Mutating a minibinder against a low molecular weight phosphatase

The target was a protein of the low molecular weight phosphatase family. Its binding site was a surface of loops and short helical stretches, mixing nonpolar and charged side chains.

Target sequence: MKKVLFICYGNVARSQMAEAFYNHITDSSDAISAGLLDFTPAKYVHPIKDVIDVMAEEGIDVSQNKVKFLTQDMLDNSEKVYVLCEKDKCPGFLLQSDKVTFWENISDPYQTSVNNFRDKRDLIKERVLSLIKN

Starting binder, 85 residues: QELEELGFTEEEIEEILRSANKAYIEAKKKNPGALLEAQSHPEVFAKFAREFLPKDEIEKMIDRFADELDEDFRKDLKEELKKLQ

The predicted pose of the binder on its target:
């Protein structure tokens, strides 16, 4: 049983940062993350380079983290679920789930500057810290 | 990680289609009465593919792969495409 599941579109950026912050800050393995679509055929098996770099600035090594695809077992085995991607990318069952909280306004930093990746990292860290304190 | 960033090739989109089909089959096998996870796979793939391809090209792709795709997955995917712009 995981305490928290973080979901984003491809599990290569936003949800990876959230998982890593949660586990690092709590000194645990209580969080897991996943994506809505399996992009491994397009060679995404680890977090993207800019994510690895900005998380390393925080002292957190995510370079070996695996990209994961959402399953029902993950949802069933998680106490709380947070979705970081846009609602229009989400399947209907997530939109209707009582277990899911949407973290809006964390836009995808992909194809943007490294500074924008840092800004989103910092936003996600703030959201994770708030989550942990509550 | 996002579609527009990498400019997915048609071949990559086809492999992602195969992966979504496999996930659909596995979800149905695992939870025969729980269709919500299974139904998500054609829904999410349709939204993904539509960002790169017009509907008619996606339909042609589905038809080319008809022998490889689960019949219900293919039917659900076409229905999801009708819902999109």
């Amino acid at each position: 049983m995981k305490k928290v599941l973080f979901i984003c579109y491809g599990n290569v950026a936003r949800s990876q940062m959230a998982e890593a912050f949660y586990n690092h800050i709590t000194d645990s393995s209580d969080a897991i993350s996943a994506g809505l679509l399996d992009f491994t055929p397009a060679k995404y098996v680890h977090p993207i380079k800019d994510v690895i770099d900005v998380m390393a600035e925080e002292g957190i090594d995510v370079s070996q983290n695996k990209v994961k695809f959402l399953t029902q077992d993950m949802l069933d085995n998680s106490e709380k679920v947070y979705v970081l991607c846009e609602k229009d990318k989400c399947p209907g069952f997530l939109l209707q789930s009582d277990k899911v909280t949407f973290w809006e306004n964390i836009s995808d930093p992909y194809q943007t500057s490294v500074n924008n990746f840092r800004d989103k990292r910092d936003l996600i860290k703030e959201r994770v810290l708030s989550l942990i304190k509550n | 990680q996002e579609l527009e960033e990498l400019g997915f090739t048609e071949e990559e989109i086809e492999e992602i289609l195969r992966s979504a089909n496999k996930a659909y089959i596995e979800a149905k096998k695992k939870n025969p009465g729980a269709l919500l996870e299974a139904q998500s796979h054609p829904e999410v793939f349709a939204k993904f593919a539509r960002e790169f391809l017009p509907k008619d090209e996606i339909e042609k792709m589905i038809d080319r792969f008809a022998d490889e795709l689960d019949e219900d997955f293919r039917k659900d995917l076409k229905e999801e495409l009708k819902k999109l712009q």

The binder's first helix lay along target residues L37 to A42 and reached F69 and D73, while its second crossed target L36, L37, T71, Q72 and D88 to F93. All structures and binding effects here were computed by a model, and none was measured. Each design was made from the current lead, initially the starting binder, and compared with it. Mutations always name binder residues.

1. The E37M variant was predicted to gain affinity for the target. In the second helix, the glutamate had rested against target T71 and Q72 and hydrogen bonded to the Q72 backbone. Methionine gave up that bond but kept both neighbours and also reached target L70, L75 and F93. A flexible, nonpolar chain probably suited this hydrophobic patch better than a carboxylate. This design became the current lead.

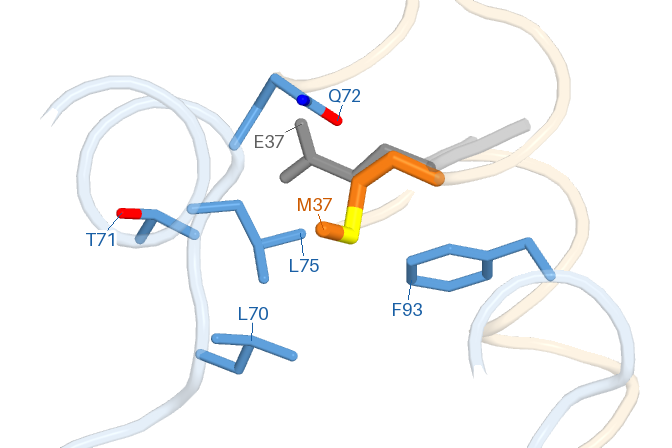
E37M beside target L70, T71, Q72, L75 and F93, with the old side chain gray, the new one orange and target residues blue. Here and below, any dashes link polar atoms that lie close in one sampled model; the discussion ignores those that don't recur across predictions.

2. L36Y, M37Q, E43K and V44A, all in the second helix, were together predicted to be strongly destabilizing for binding. The model could not place this binder reliably, so its new contacts were unknown. In the lead, binder L36 and M37 had shared target F93, E43 had met target P91 and G92, and V44 had touched target L36, L37 and P91. Much of that face changed at once, so no single mutation could be blamed. The lead was kept.

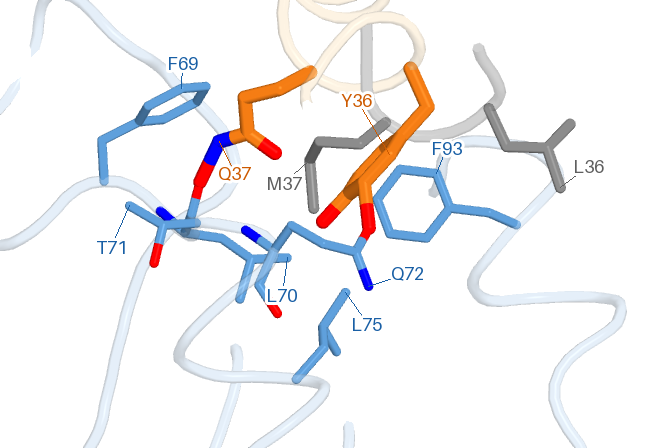
M37Q and L36Y near target F69, L70, T71, Q72, L75 and F93.

3. Built with E4Q, I16A, L36Q and K47S, the next design was modelled as a weaker binder than the lead. Binder position 4 had no stable contact in either form, and A16 still touched target F39. Binder Q36, however, only grazed target F93, and S47 lost the lysine's hydrogen bonds to the backbone of target D88 and C90. Those losses may have outweighed a new backbone hydrogen bond from binder A20 to target D38. The mutations were dropped.

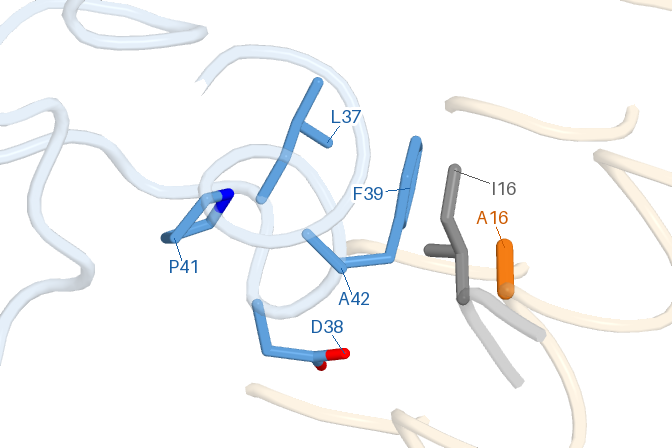
I16A near target L37, D38, F39, P41 and A42.

4. S19A, in the first helix, brought essentially no change in predicted binding. Serine had hydrogen bonded to target D38, whereas alanine simply nestled against D38 and P41. Nearby, binder G7 and E12 picked up target K43, and binder I16 reached target A42. The added contacts may have offset the lost bond. The lead retained serine.

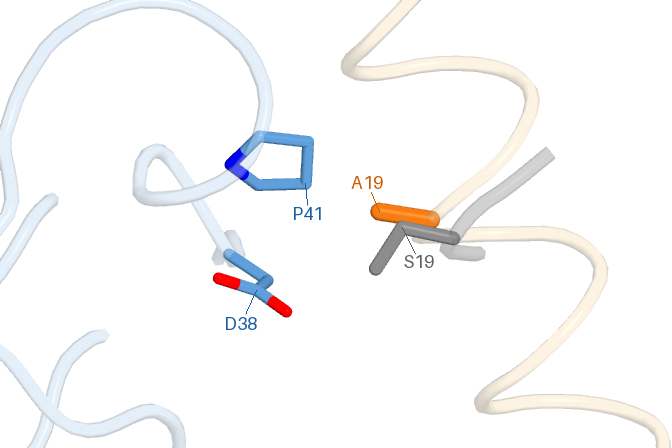
S19A beside target D38 and P41.

5. The variant carrying A23F, E43L, F45D and K47R was expected to lose much of its affinity. No dependable arrangement of the complex emerged. Binder A23 had touched target F69, while E43 and K47 had hydrogen bonded to the target backbone between D88 and G92. Binder F45 had only brushed target L37, so a charge there might instead have disturbed the binder's own packing. These effects could not be separated, and the lead stood.

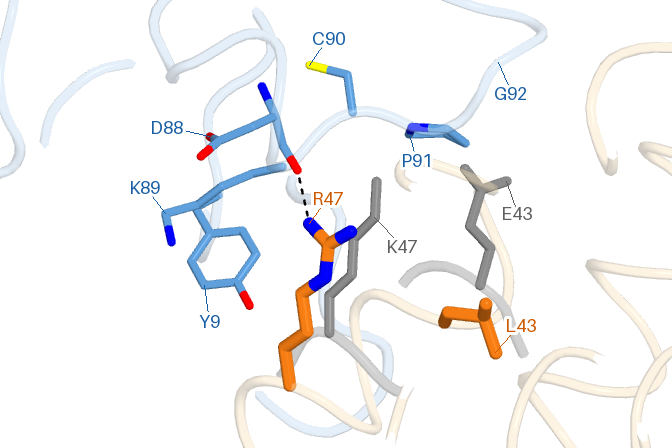
K47R and E43L near target Y9 and D88 to G92.

6. N31G was predicted to be stabilizing for binding. Neither residue, in the loop after the first helix, held a lasting contact with the target, so contacts did not explain the gain. Glycine permits unusual backbone angles and may have eased the turn between the helices. This design, with E37M and N31G, became the current lead.

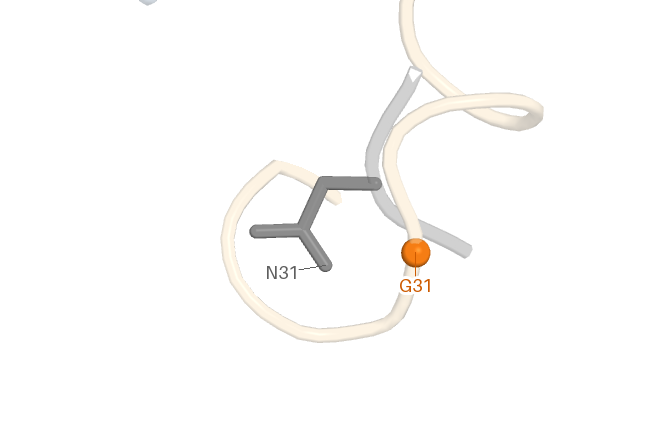
N31G, with no target residue close enough to be drawn.

7. With F8L, L36M, H41V and F48R, the design was computed to be a far weaker binder. Binder M36 still met target F93, but L8 left target F39 and V41 left target F69. Binder F48 had covered target Y9, L37 and F39, of which arginine kept only Y9. The binder shifted, its S19 losing the hydrogen bond to target D38 as its E51 came against target K89. Removing aromatic cover from target F39 was a plausible cause, though not tested alone. The lead was unchanged.

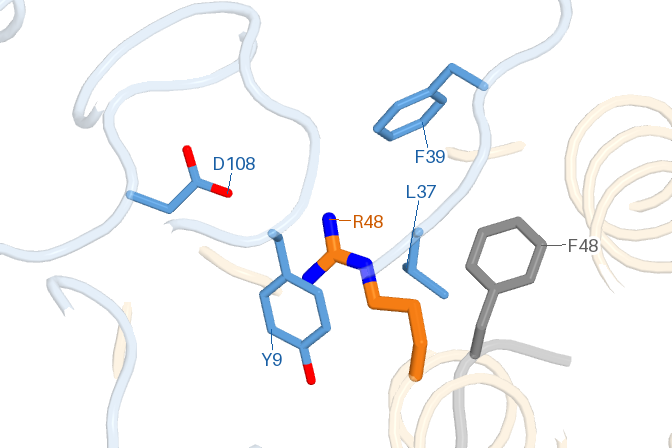
F48R near target Y9, L37, F39 and D108.

8. A34P, in the loop before the second helix, led to a decline in predicted binding. Proline touched target Q72 just as alanine had, but the binder settled differently. It gained contacts at target A42 and K43, while binder L36 left target F93 and M37 left target L70 and T71. The rigid ring may have constrained the loop and drawn the helix away from that patch. The mutation was discarded.

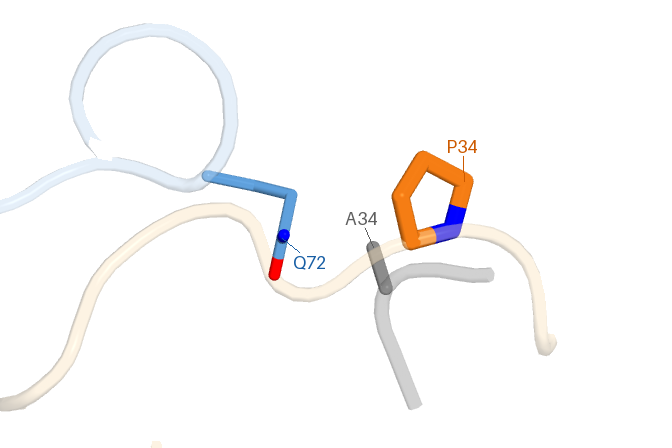
A34P beside target Q72.

9. The S19A variant, now made in the lead containing G31, was predicted to keep that lead's affinity. Again a hydrogen bond to target D38 was exchanged for packing against D38 and P41. The repeat suggested that either small residue would serve, and serine stayed.

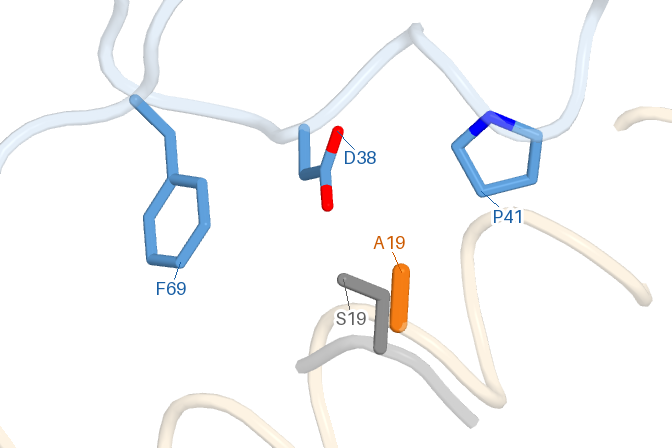
S19A near target D38, P41 and F69.

10. L6N, in the binder's N-terminal loop, was modelled as neutral for binding. Leucine had leaned on target Q111, and asparagine found no consistent partner. That peripheral contact apparently contributed little. The lead kept leucine.

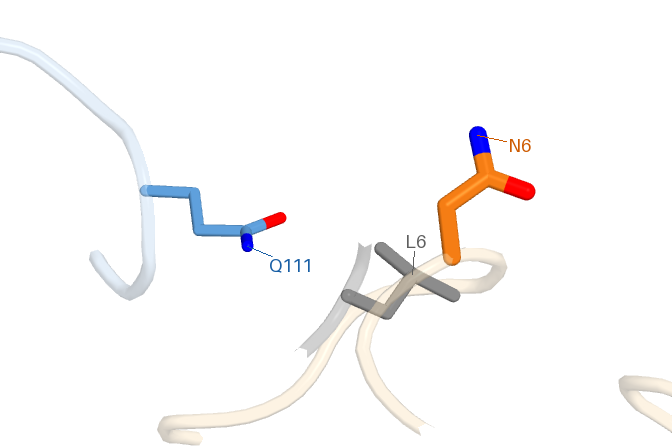
L6N near target Q111.

11. The S40A design was predicted to be much the weaker binder. Serine, in the second helix, had fitted against target P91 and F93, but alanine made no persistent contact. Binder M37 also lost target T71, although G7 gained a backbone hydrogen bond to target K43. Removing just a hydroxyl therefore seemed to unsettle the local fit, though the contacts did not fully account for so large an effect. Serine was retained.

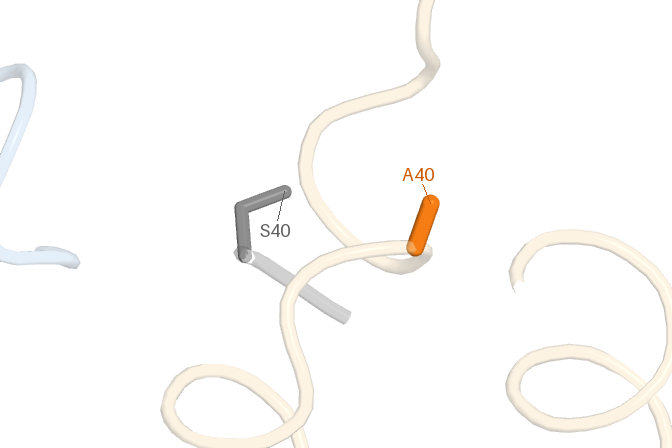
S40A, with the old binder laid onto the new pose and no target residue close enough to be drawn.

12. E43R produced a steep decline in computed binding, and the binder's placement became uncertain. Glutamate had lain against target P91 and hydrogen bonded to the backbone of target G92. A carboxylate can accept a bond from a backbone NH, whereas arginine's side chain is a donor, so losing that pairing was a likely cause. This also fitted the earlier designs with lysine or leucine here. The lead stood.

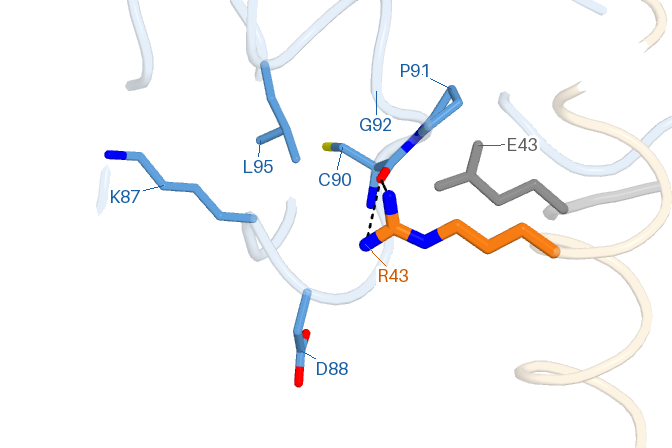
E43R near target K87, D88, C90, P91, G92 and L95.

13. The I16W variant was expected to lose a great deal of affinity. Isoleucine, in the first helix, had touched target L37 and F39, and tryptophan kept only F39. New backbone hydrogen bonds, from binder G7 to target K43 and binder A20 to target D38, did not compensate. The large ring probably fitted poorly where the compact, branched chain had sat. It was not carried forward.

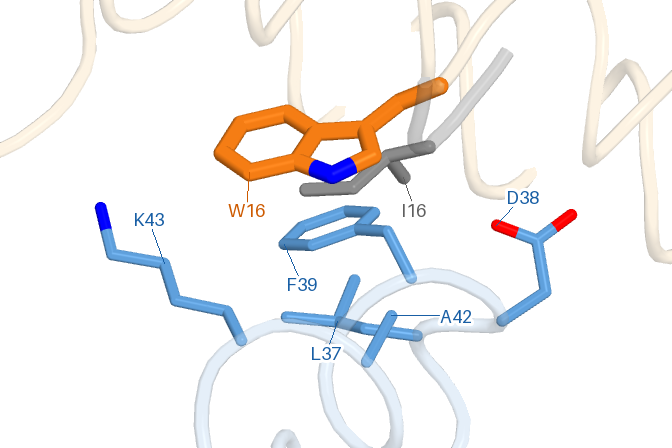
I16W near target L37, D38, F39, A42 and K43.

14. S19Y, K30A, E43N and V44W were jointly predicted to be highly destabilizing for binding, and the model found no trustworthy placement. The set removed binder K30's salt bridge to target D73, replaced E43 again, and put large rings where small residues had met target D38 (position 19) and target L36, L37 and P91 (position 44). Crowding and lost polar contacts were both possible causes. The lead was kept.

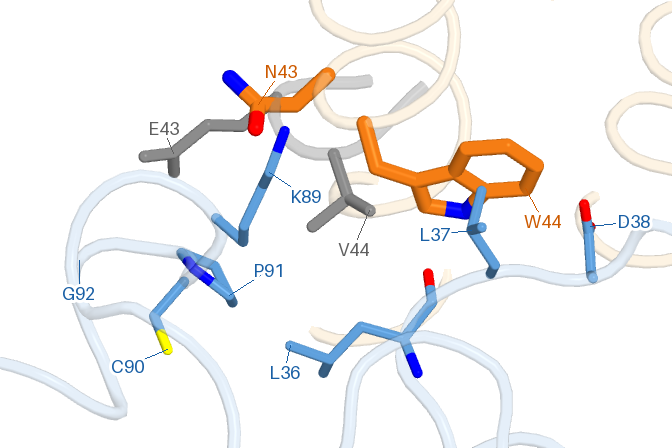
V44W and E43N near target L36 to D38 and K89 to G92.

15. The L36W design was modelled as weaker than the lead. Tryptophan lay against target F93 as leucine had, so the contacts offered no clear explanation. Extra bulk won no new partner and may have fitted less well. Leucine stayed.

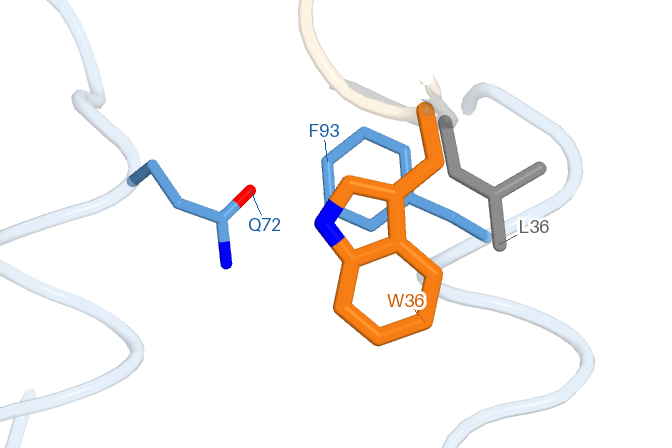
L36W near target Q72 and F93.

16. Combining F8D, L36F, F45W and F48Y gave a large decline in predicted binding, with no reliable structure for the complex. Aspartate put a charge where binder F8 had touched target F39. The other mutations enlarged binder residues facing target F93 (position 36), facing target Y9, L37 and F39 (position 48), or lacking a regular target partner (position 45). Any of them could have contributed, and none was kept.

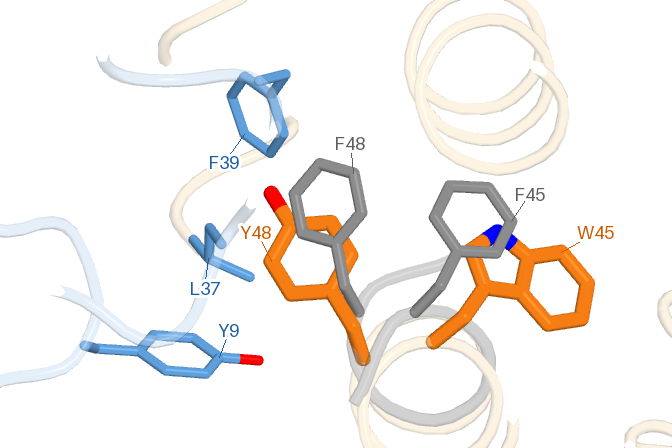
F48Y and F45W near target Y9, L37 and F39.

17. The variant with E10L, S19A, A23R and A34N was predicted to gain affinity. Binder position 10 stayed clear of the target, N34 kept the contact with target Q72, and A19 again sat against target D38 and P41. Binder R23 kept alanine's contact with target F69 and added packing and a salt bridge with D38, while binder H41 lost F69. The charge pair was an attractive explanation, especially since S19A alone had been neutral, but A23R was never isolated. All of these mutations entered the current lead.

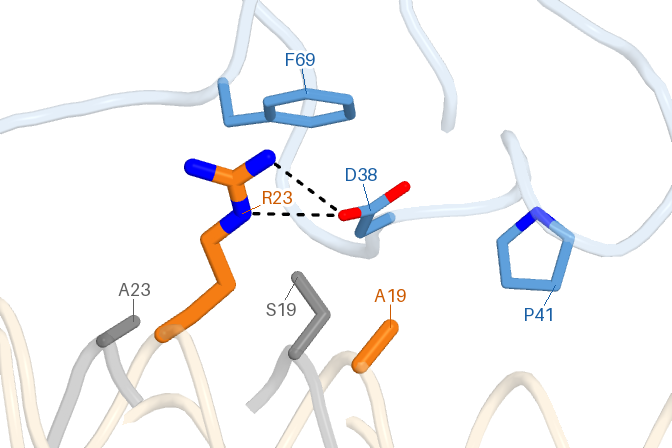
S19A and A23R beside target D38, P41 and F69.

That last design was the best overall. It carried E10L, S19A, A23R, N31G, A34N and E37M, had a confidently modelled interface, and was predicted to bind far better than the starting binder.

Final sequence: QELEELGFTLEEIEEILRAANKRYIEAKKKGPGNLLMAQSHPEVFAKFAREFLPKDEIEKMIDRFADELDEDFRKDLKEELKKLQ

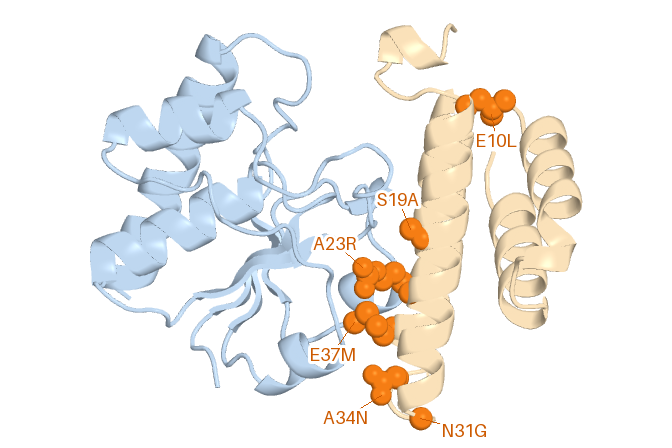
The final complex, with the target pale blue, the binder pale orange and side chains that differ from the start shown as orange spheres.

The predictions favored nonpolar cover for two parts of this target. Around target L37 and F39, that came from isoleucine at binder position 16 and phenylalanines at 8 and 48. Around target L70, L75, P91 and F93, it came from methionine at binder position 37 and leucine at 36, with a close-fitting serine at 40 and valine at 44. The evidence for positions 8, 44 and 48 rested only on contacts and combined mutations.

Among polar contacts, the clearest preference was for glutamate at binder position 43, facing the backbone of target G92. The best design also paired binder R23 with target D38, K30 with target D73, E51 with target K89, and K47 with the backbone of target D88 and C90, though none of these was tested singly. Elsewhere in the binder, glycine was favored at 31, serine or alanine served at 19, and position 6 tolerated asparagine. The predictions argued against tryptophan at 16 or 36, proline at 34, alanine at 40 and arginine at 43, and they disfavored every design that gave up E43.